Biochemist: Which surface of the target does this antibody Fv cover?

Structural biologist: A largely acidic patch of strands and loops on an (S)-ureidoglycine aminohydrolase cupin domain-containing protein from Amnibacterium. All structures and binding outcomes here are predicted, not measured.

Biochemist: I number each chain sequentially. The target is MAVWSASSVAIDLEPVGTAEGEQFAGATDLGDFGDGSFGVWTITEGVSTDVEADEVSVILAGRGSVEDLDTGAVVQLTAGTVLRLAAGVRTRWTITEPIRKVYVVR

The starting design is VH: QVQLQQSGPELEKPGASVKISCKASGYDFTASYMNWVKQSHGKSLEWIGLIIVAIRKTSYNQKFRGKATLTVDKSSSTAYMDLLSLTSEDSAVYFCARQRLHGPLLDYWGSGTPVTVSS VL: DIELTQSPAIMSASPGEKVTMTCSASSSKIILHWYQQKSGTSPKRWIYDASNLASGVPGRFSGSGSGNSYSLTISSVEAEDDATYYCQQQSPSSGTFGSGTKVEIK

What does S to M at VL position 91 do?

Structural biologist: The serine rests against target V51. With methionine, the modelled interaction gets weaker. It adds target G88, but neighbouring VL P92 leaves target E52 and A53, so the extra bulk may displace the loop.

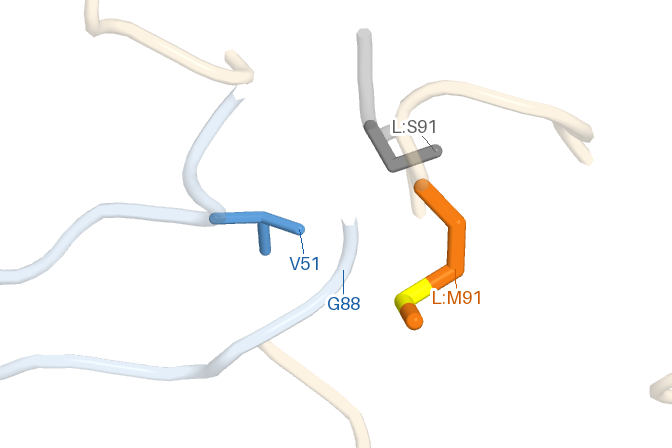
VL S to M at position 91 beside target V51 and G88, with the old side chain gray, the new orange and target residues blue. Throughout, dashed lines are the polar contacts of just the one model drawn; a bond that most other predictions lack is treated as absent in the text.

Biochemist: And H to Y at VH position 102?

Structural biologist: The histidine nestles among target W41, I43, D50 and W93, hydrogen bonding to S48 and D50. This variant weakens the modelled interaction. Tyrosine contacts target A25, W41 and D50 without those bonds, and is probably too long for the site.

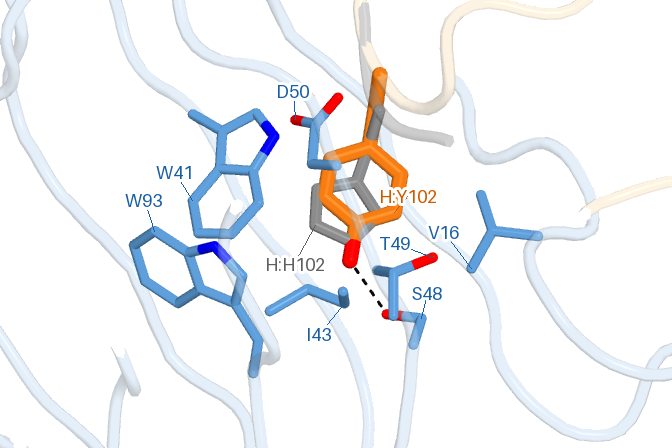
VH H to Y at position 102, with target W41, I43, S48, D50 and W93.

Biochemist: What about G to Q at VH position 103?

Structural biologist: The glycine's backbone hydrogen bonds to target D50. The modelled interaction stays about the same. Glutamine loses that bond and only grazes target V16, T49 and D50, suggesting the bond is dispensable. Glycine stays.

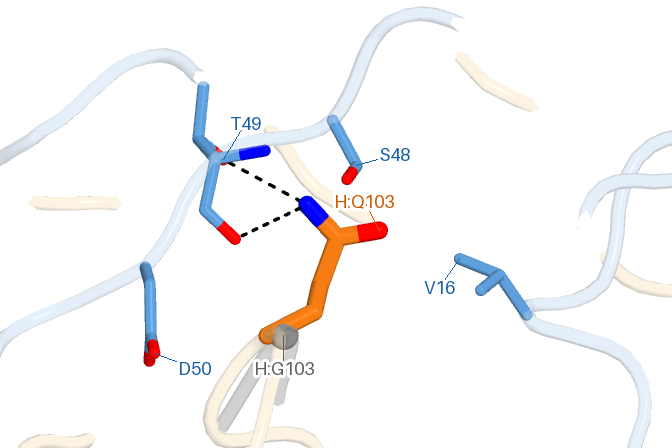
VH G to Q at position 103, with target V16, T49 and D50.

Biochemist: How does A to P at VH position 31 fare?

Structural biologist: The alanine lies against target A27. The modelled interaction gets stronger, making this the current lead. Proline keeps that contact and may stiffen CDR-H1. Elsewhere, VH L101 meets target Y103, and VH H102 trades packing on target D50 and W93 for hydrogen bonds to E52 and E55, so the benefit could be indirect.

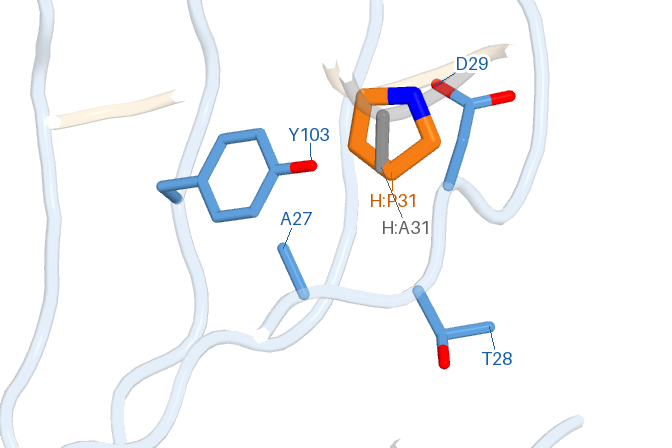
VH A to P at position 31, with target A27, T28 and D29.

Biochemist: What happens with I to W at VL position 31?

Structural biologist: The isoleucine covers target T49, D50 and V51. Here the modelled interaction weakens. Tryptophan keeps T49 and reaches target L69 and R90, but gives up D50 and V51, perhaps because its double ring cannot settle there.

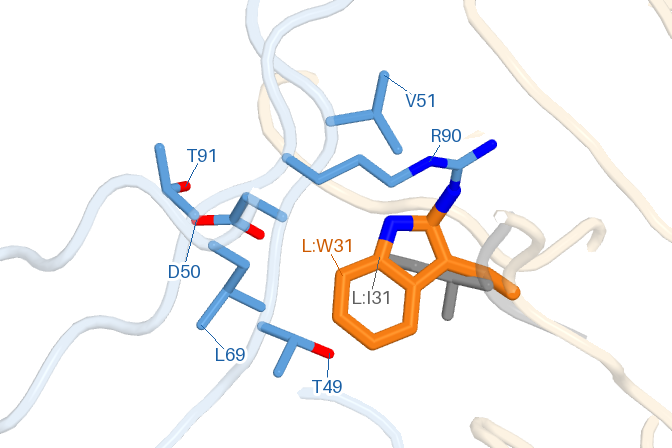
VL I to W at position 31, with target T49, D50, V51, L69 and R90.

Biochemist: And R to L at VH position 100?

Structural biologist: In the current lead, the arginine only brushes target E14, P15, V16 and A25. Leucine strengthens the modelled interaction and is kept. It merely skims target P15, but VH H102 leaves target E52 and E55 to return to I43, S48 and D50. Removing a long, loosely engaged side chain may let CDR-H3 seat better.

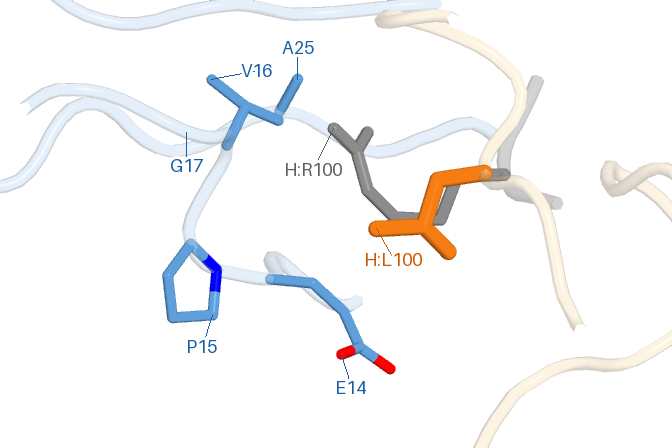
VH R to L at position 100, with target E14, P15 and V16.

Biochemist: What about S to G at VL position 91?

Structural biologist: The serine still sits against target V51. A weaker modelled interaction results. Glycine hardly reaches V51, and VH P104 loses it too. Since methionine also fares worse, serine's modest size may suit this loop.

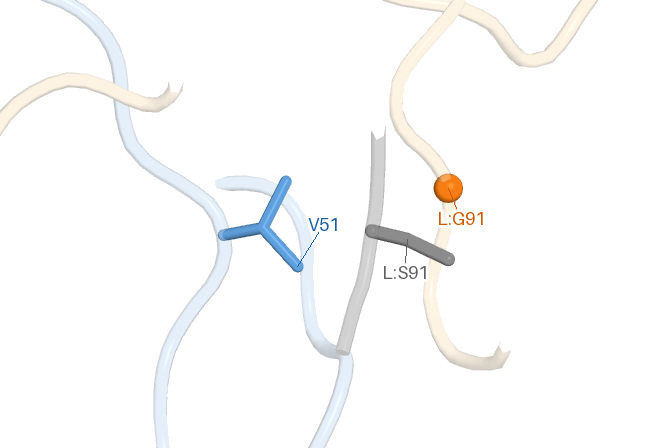
VL S to G at position 91, with target V51.

Biochemist: How does I to F at VL position 31 compare?

Structural biologist: The isoleucine now contacts target T49 and D50. The modelled interaction grows stronger, and this becomes the current lead. Phenylalanine keeps both and adds target V51, L69 and R90, although VH P104, VL S91 and VL P92 lose V51. A single flat ring seems to span the patch where tryptophan cannot.

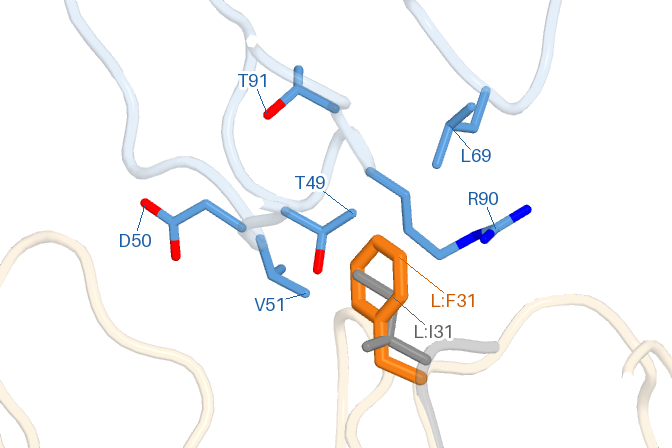
VL I to F at position 31, with target T49, D50, V51, L69 and R90.

Biochemist: And F to L at VL position 31?

Structural biologist: The phenylalanine stretches from target T49, D50 and V51 to L69 and R90. The modelled interaction gets much weaker. Leucine loses only L69, a small change for such a drop, so the ring's broad face probably matters too.

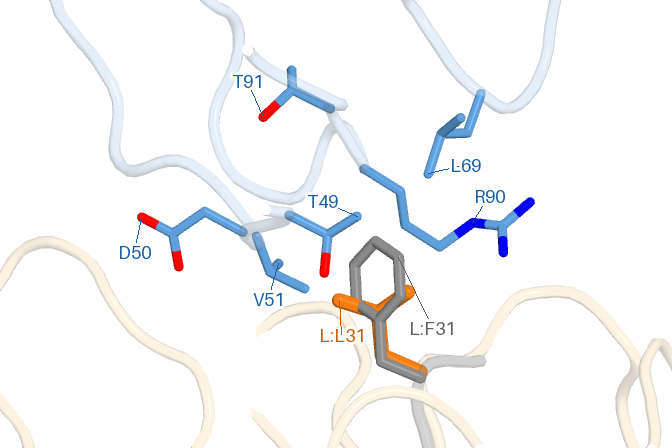
VL F to L at position 31, with target T49, D50, V51, L69 and R90.

Biochemist: What does S to D at VL position 55 do?

Structural biologist: The serine lightly touches target E22. This mutation makes the modelled interaction weaker. Aspartate puts a negative charge beside that glutamate, and repulsion is the likely cost.

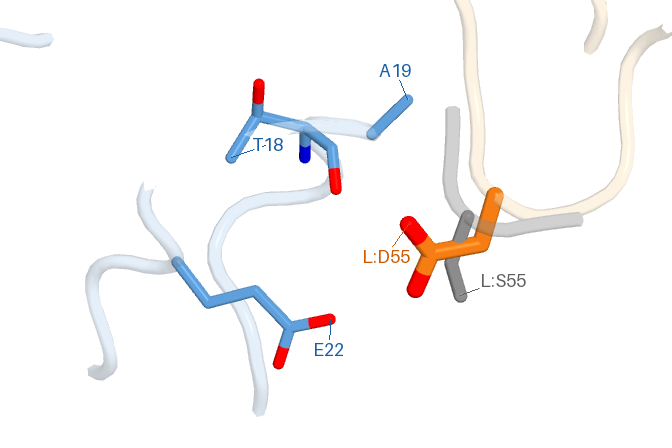
VL S to D at position 55, with target T18, A19 and E22.

Biochemist: What about F to V at VL position 31?

Structural biologist: The ring again covers target T49, D50, V51, L69 and R90. With valine, the modelled interaction weakens sharply. Only T49 and V51 remain, and VH H102 loses target I43, S48 and W93. Valine is presumably too short to bridge the patch.

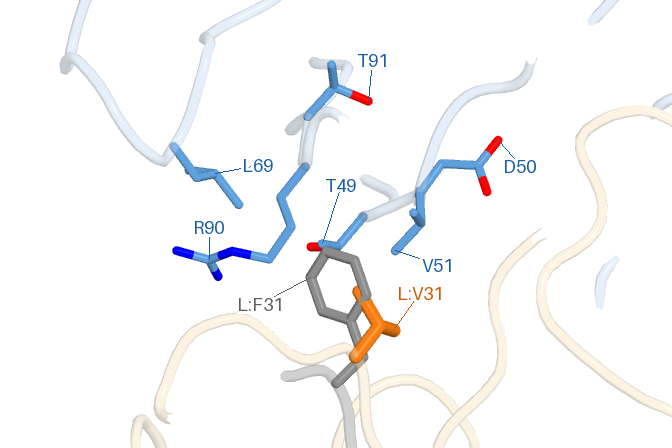
VL F to V at position 31, with target T49, D50, V51, L69 and R90.

Biochemist: And D to L at VH position 28?

Structural biologist: The aspartate initially hydrogen bonds to target D29's backbone, but in the current lead it just grazes target A27. The modelled interaction becomes far weaker. Leucine only brushes target D12, A27 and T28, and these contacts don't explain the loss.

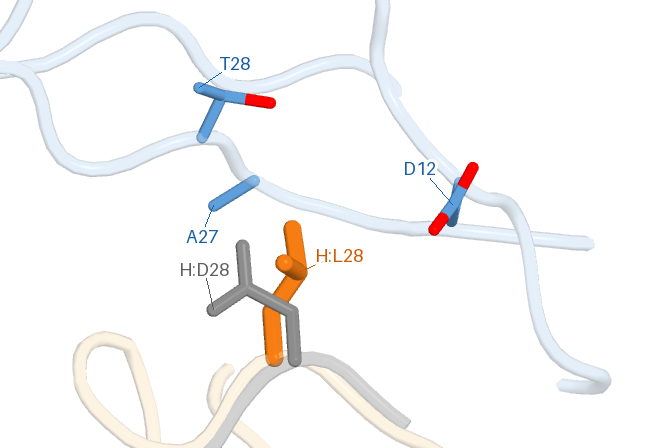
VH D to L at position 28, with target D12, A27 and T28.

Biochemist: How does L to R at VH position 101 fare?

Structural biologist: The leucine makes glancing contact with target A27, W41, D50 and Y103. Arginine gives a stronger modelled interaction and joins the current lead. It lies against target D50 and forms salt bridges with D50 and E52, while VL N52 meets target T18. Pairing with those acids probably accounts for the gain.

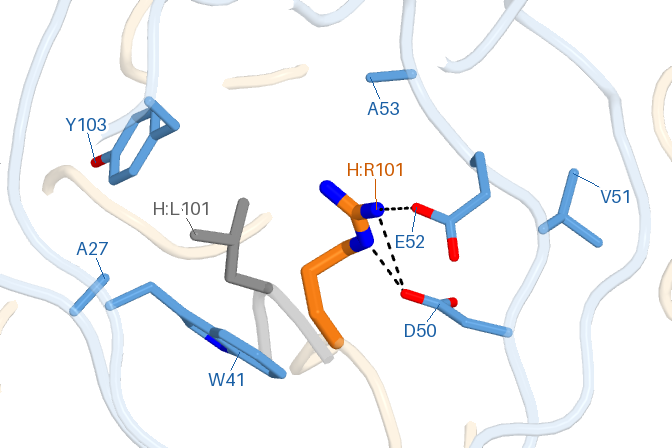
VH L to R at position 101, with target W41, D50, E52 and Y103.

Biochemist: What happens with H to D at VH position 102?

Structural biologist: The histidine fits against target W41, I43, S48, D50 and W93, hydrogen bonding to S48. The modelled interaction gets considerably weaker. Aspartate touches target A25 and hydrogen bonds to W41, but abandons the other packing and sits near D50's negative charge. Repulsion likely compounds a poor fit.

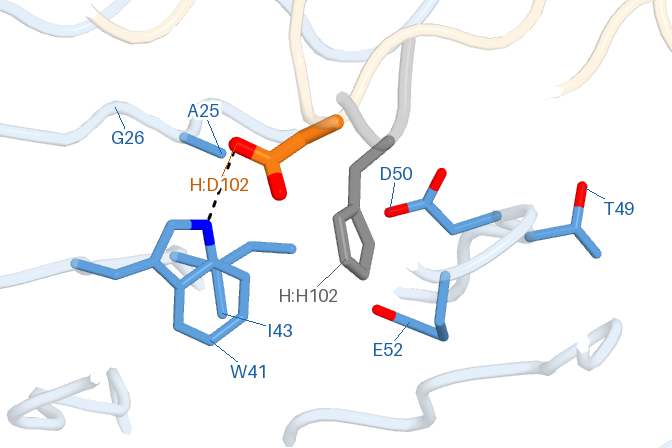
VH H to D at position 102, with target A25, W41, I43 and D50.

Biochemist: And Y to K at VL position 48?

Structural biologist: This framework tyrosine hydrogen bonds to target G17's backbone. The modelled interaction is essentially unchanged. Lysine only skims target V16, and VL D49 loses its bond to target T49, so these bonds seem to contribute little. Tyrosine stays.

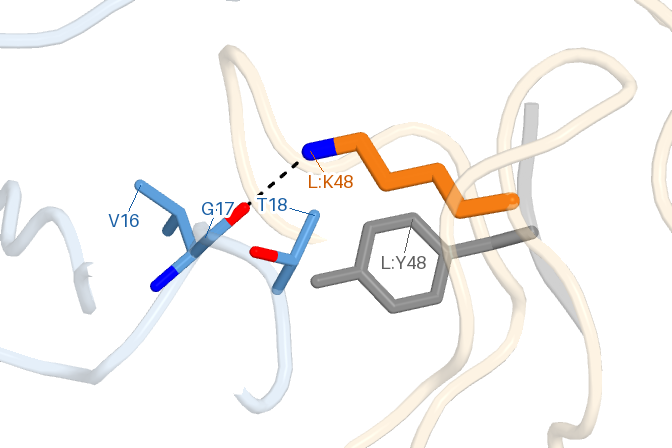
VL Y to K at position 48, with target V16, G17 and T18.

Biochemist: Which design comes out best overall?

Structural biologist: The one combining A to P at position 31, R to L at position 100 and L to R at position 101 in VH with I to F at position 31 in VL. Its modelled interaction is far stronger than the starting design's, and its interface is confidently predicted.

Its sequence is VH: QVQLQQSGPELEKPGASVKISCKASGYDFTPSYMNWVKQSHGKSLEWIGLIIVAIRKTSYNQKFRGKATLTVDKSSSTAYMDLLSLTSEDSAVYFCARQLRHGPLLDYWGSGTPVTVSS VL: DIELTQSPAIMSASPGEKVTMTCSASSSKIFLHWYQQKSGTSPKRWIYDASNLASGVPGRFSGSGSGNSYSLTISSVEAEDDATYYCQQQSPSSGTFGSGTKVEIK

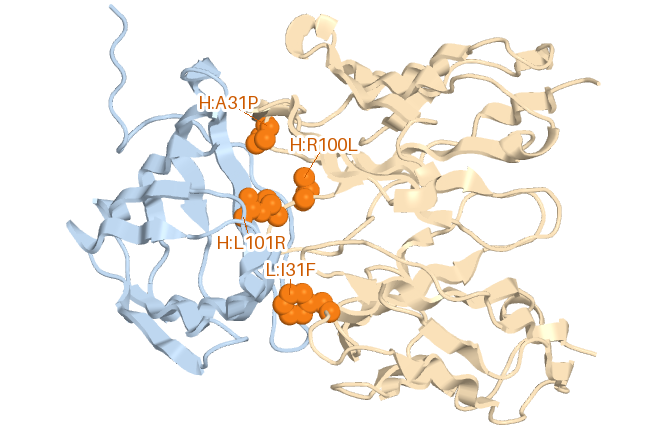
The final complex, with the target pale blue, the binder pale orange and side chains differing from the start as orange spheres.

Biochemist: So what does this target want from a binder?

Structural biologist: The predictions favor a binder centred on target D50 and its neighbours. That means histidine at VH position 102 against target W41, I43, S48 and W93, arginine at VH position 101 pairing with target D50 and E52, and phenylalanine at VL position 31 spanning target T49, V51, L69 and R90.

Around that core, they favor proline at VH position 31 against target A27 and leucine at VH position 100 beside target E14, so arginine is not helpful everywhere on this acidic surface. VH R98 and K74 form salt bridges with target E14 and D32, and VH I55 covers target G36, S37, V105 and R106, though no variant probes them.

The predictions argue against new negative charge near target D50 or E22, tyrosine at VH position 102, and tryptophan or aliphatic side chains at VL position 31. They also favor leaving VH D28 and VL S91 in place.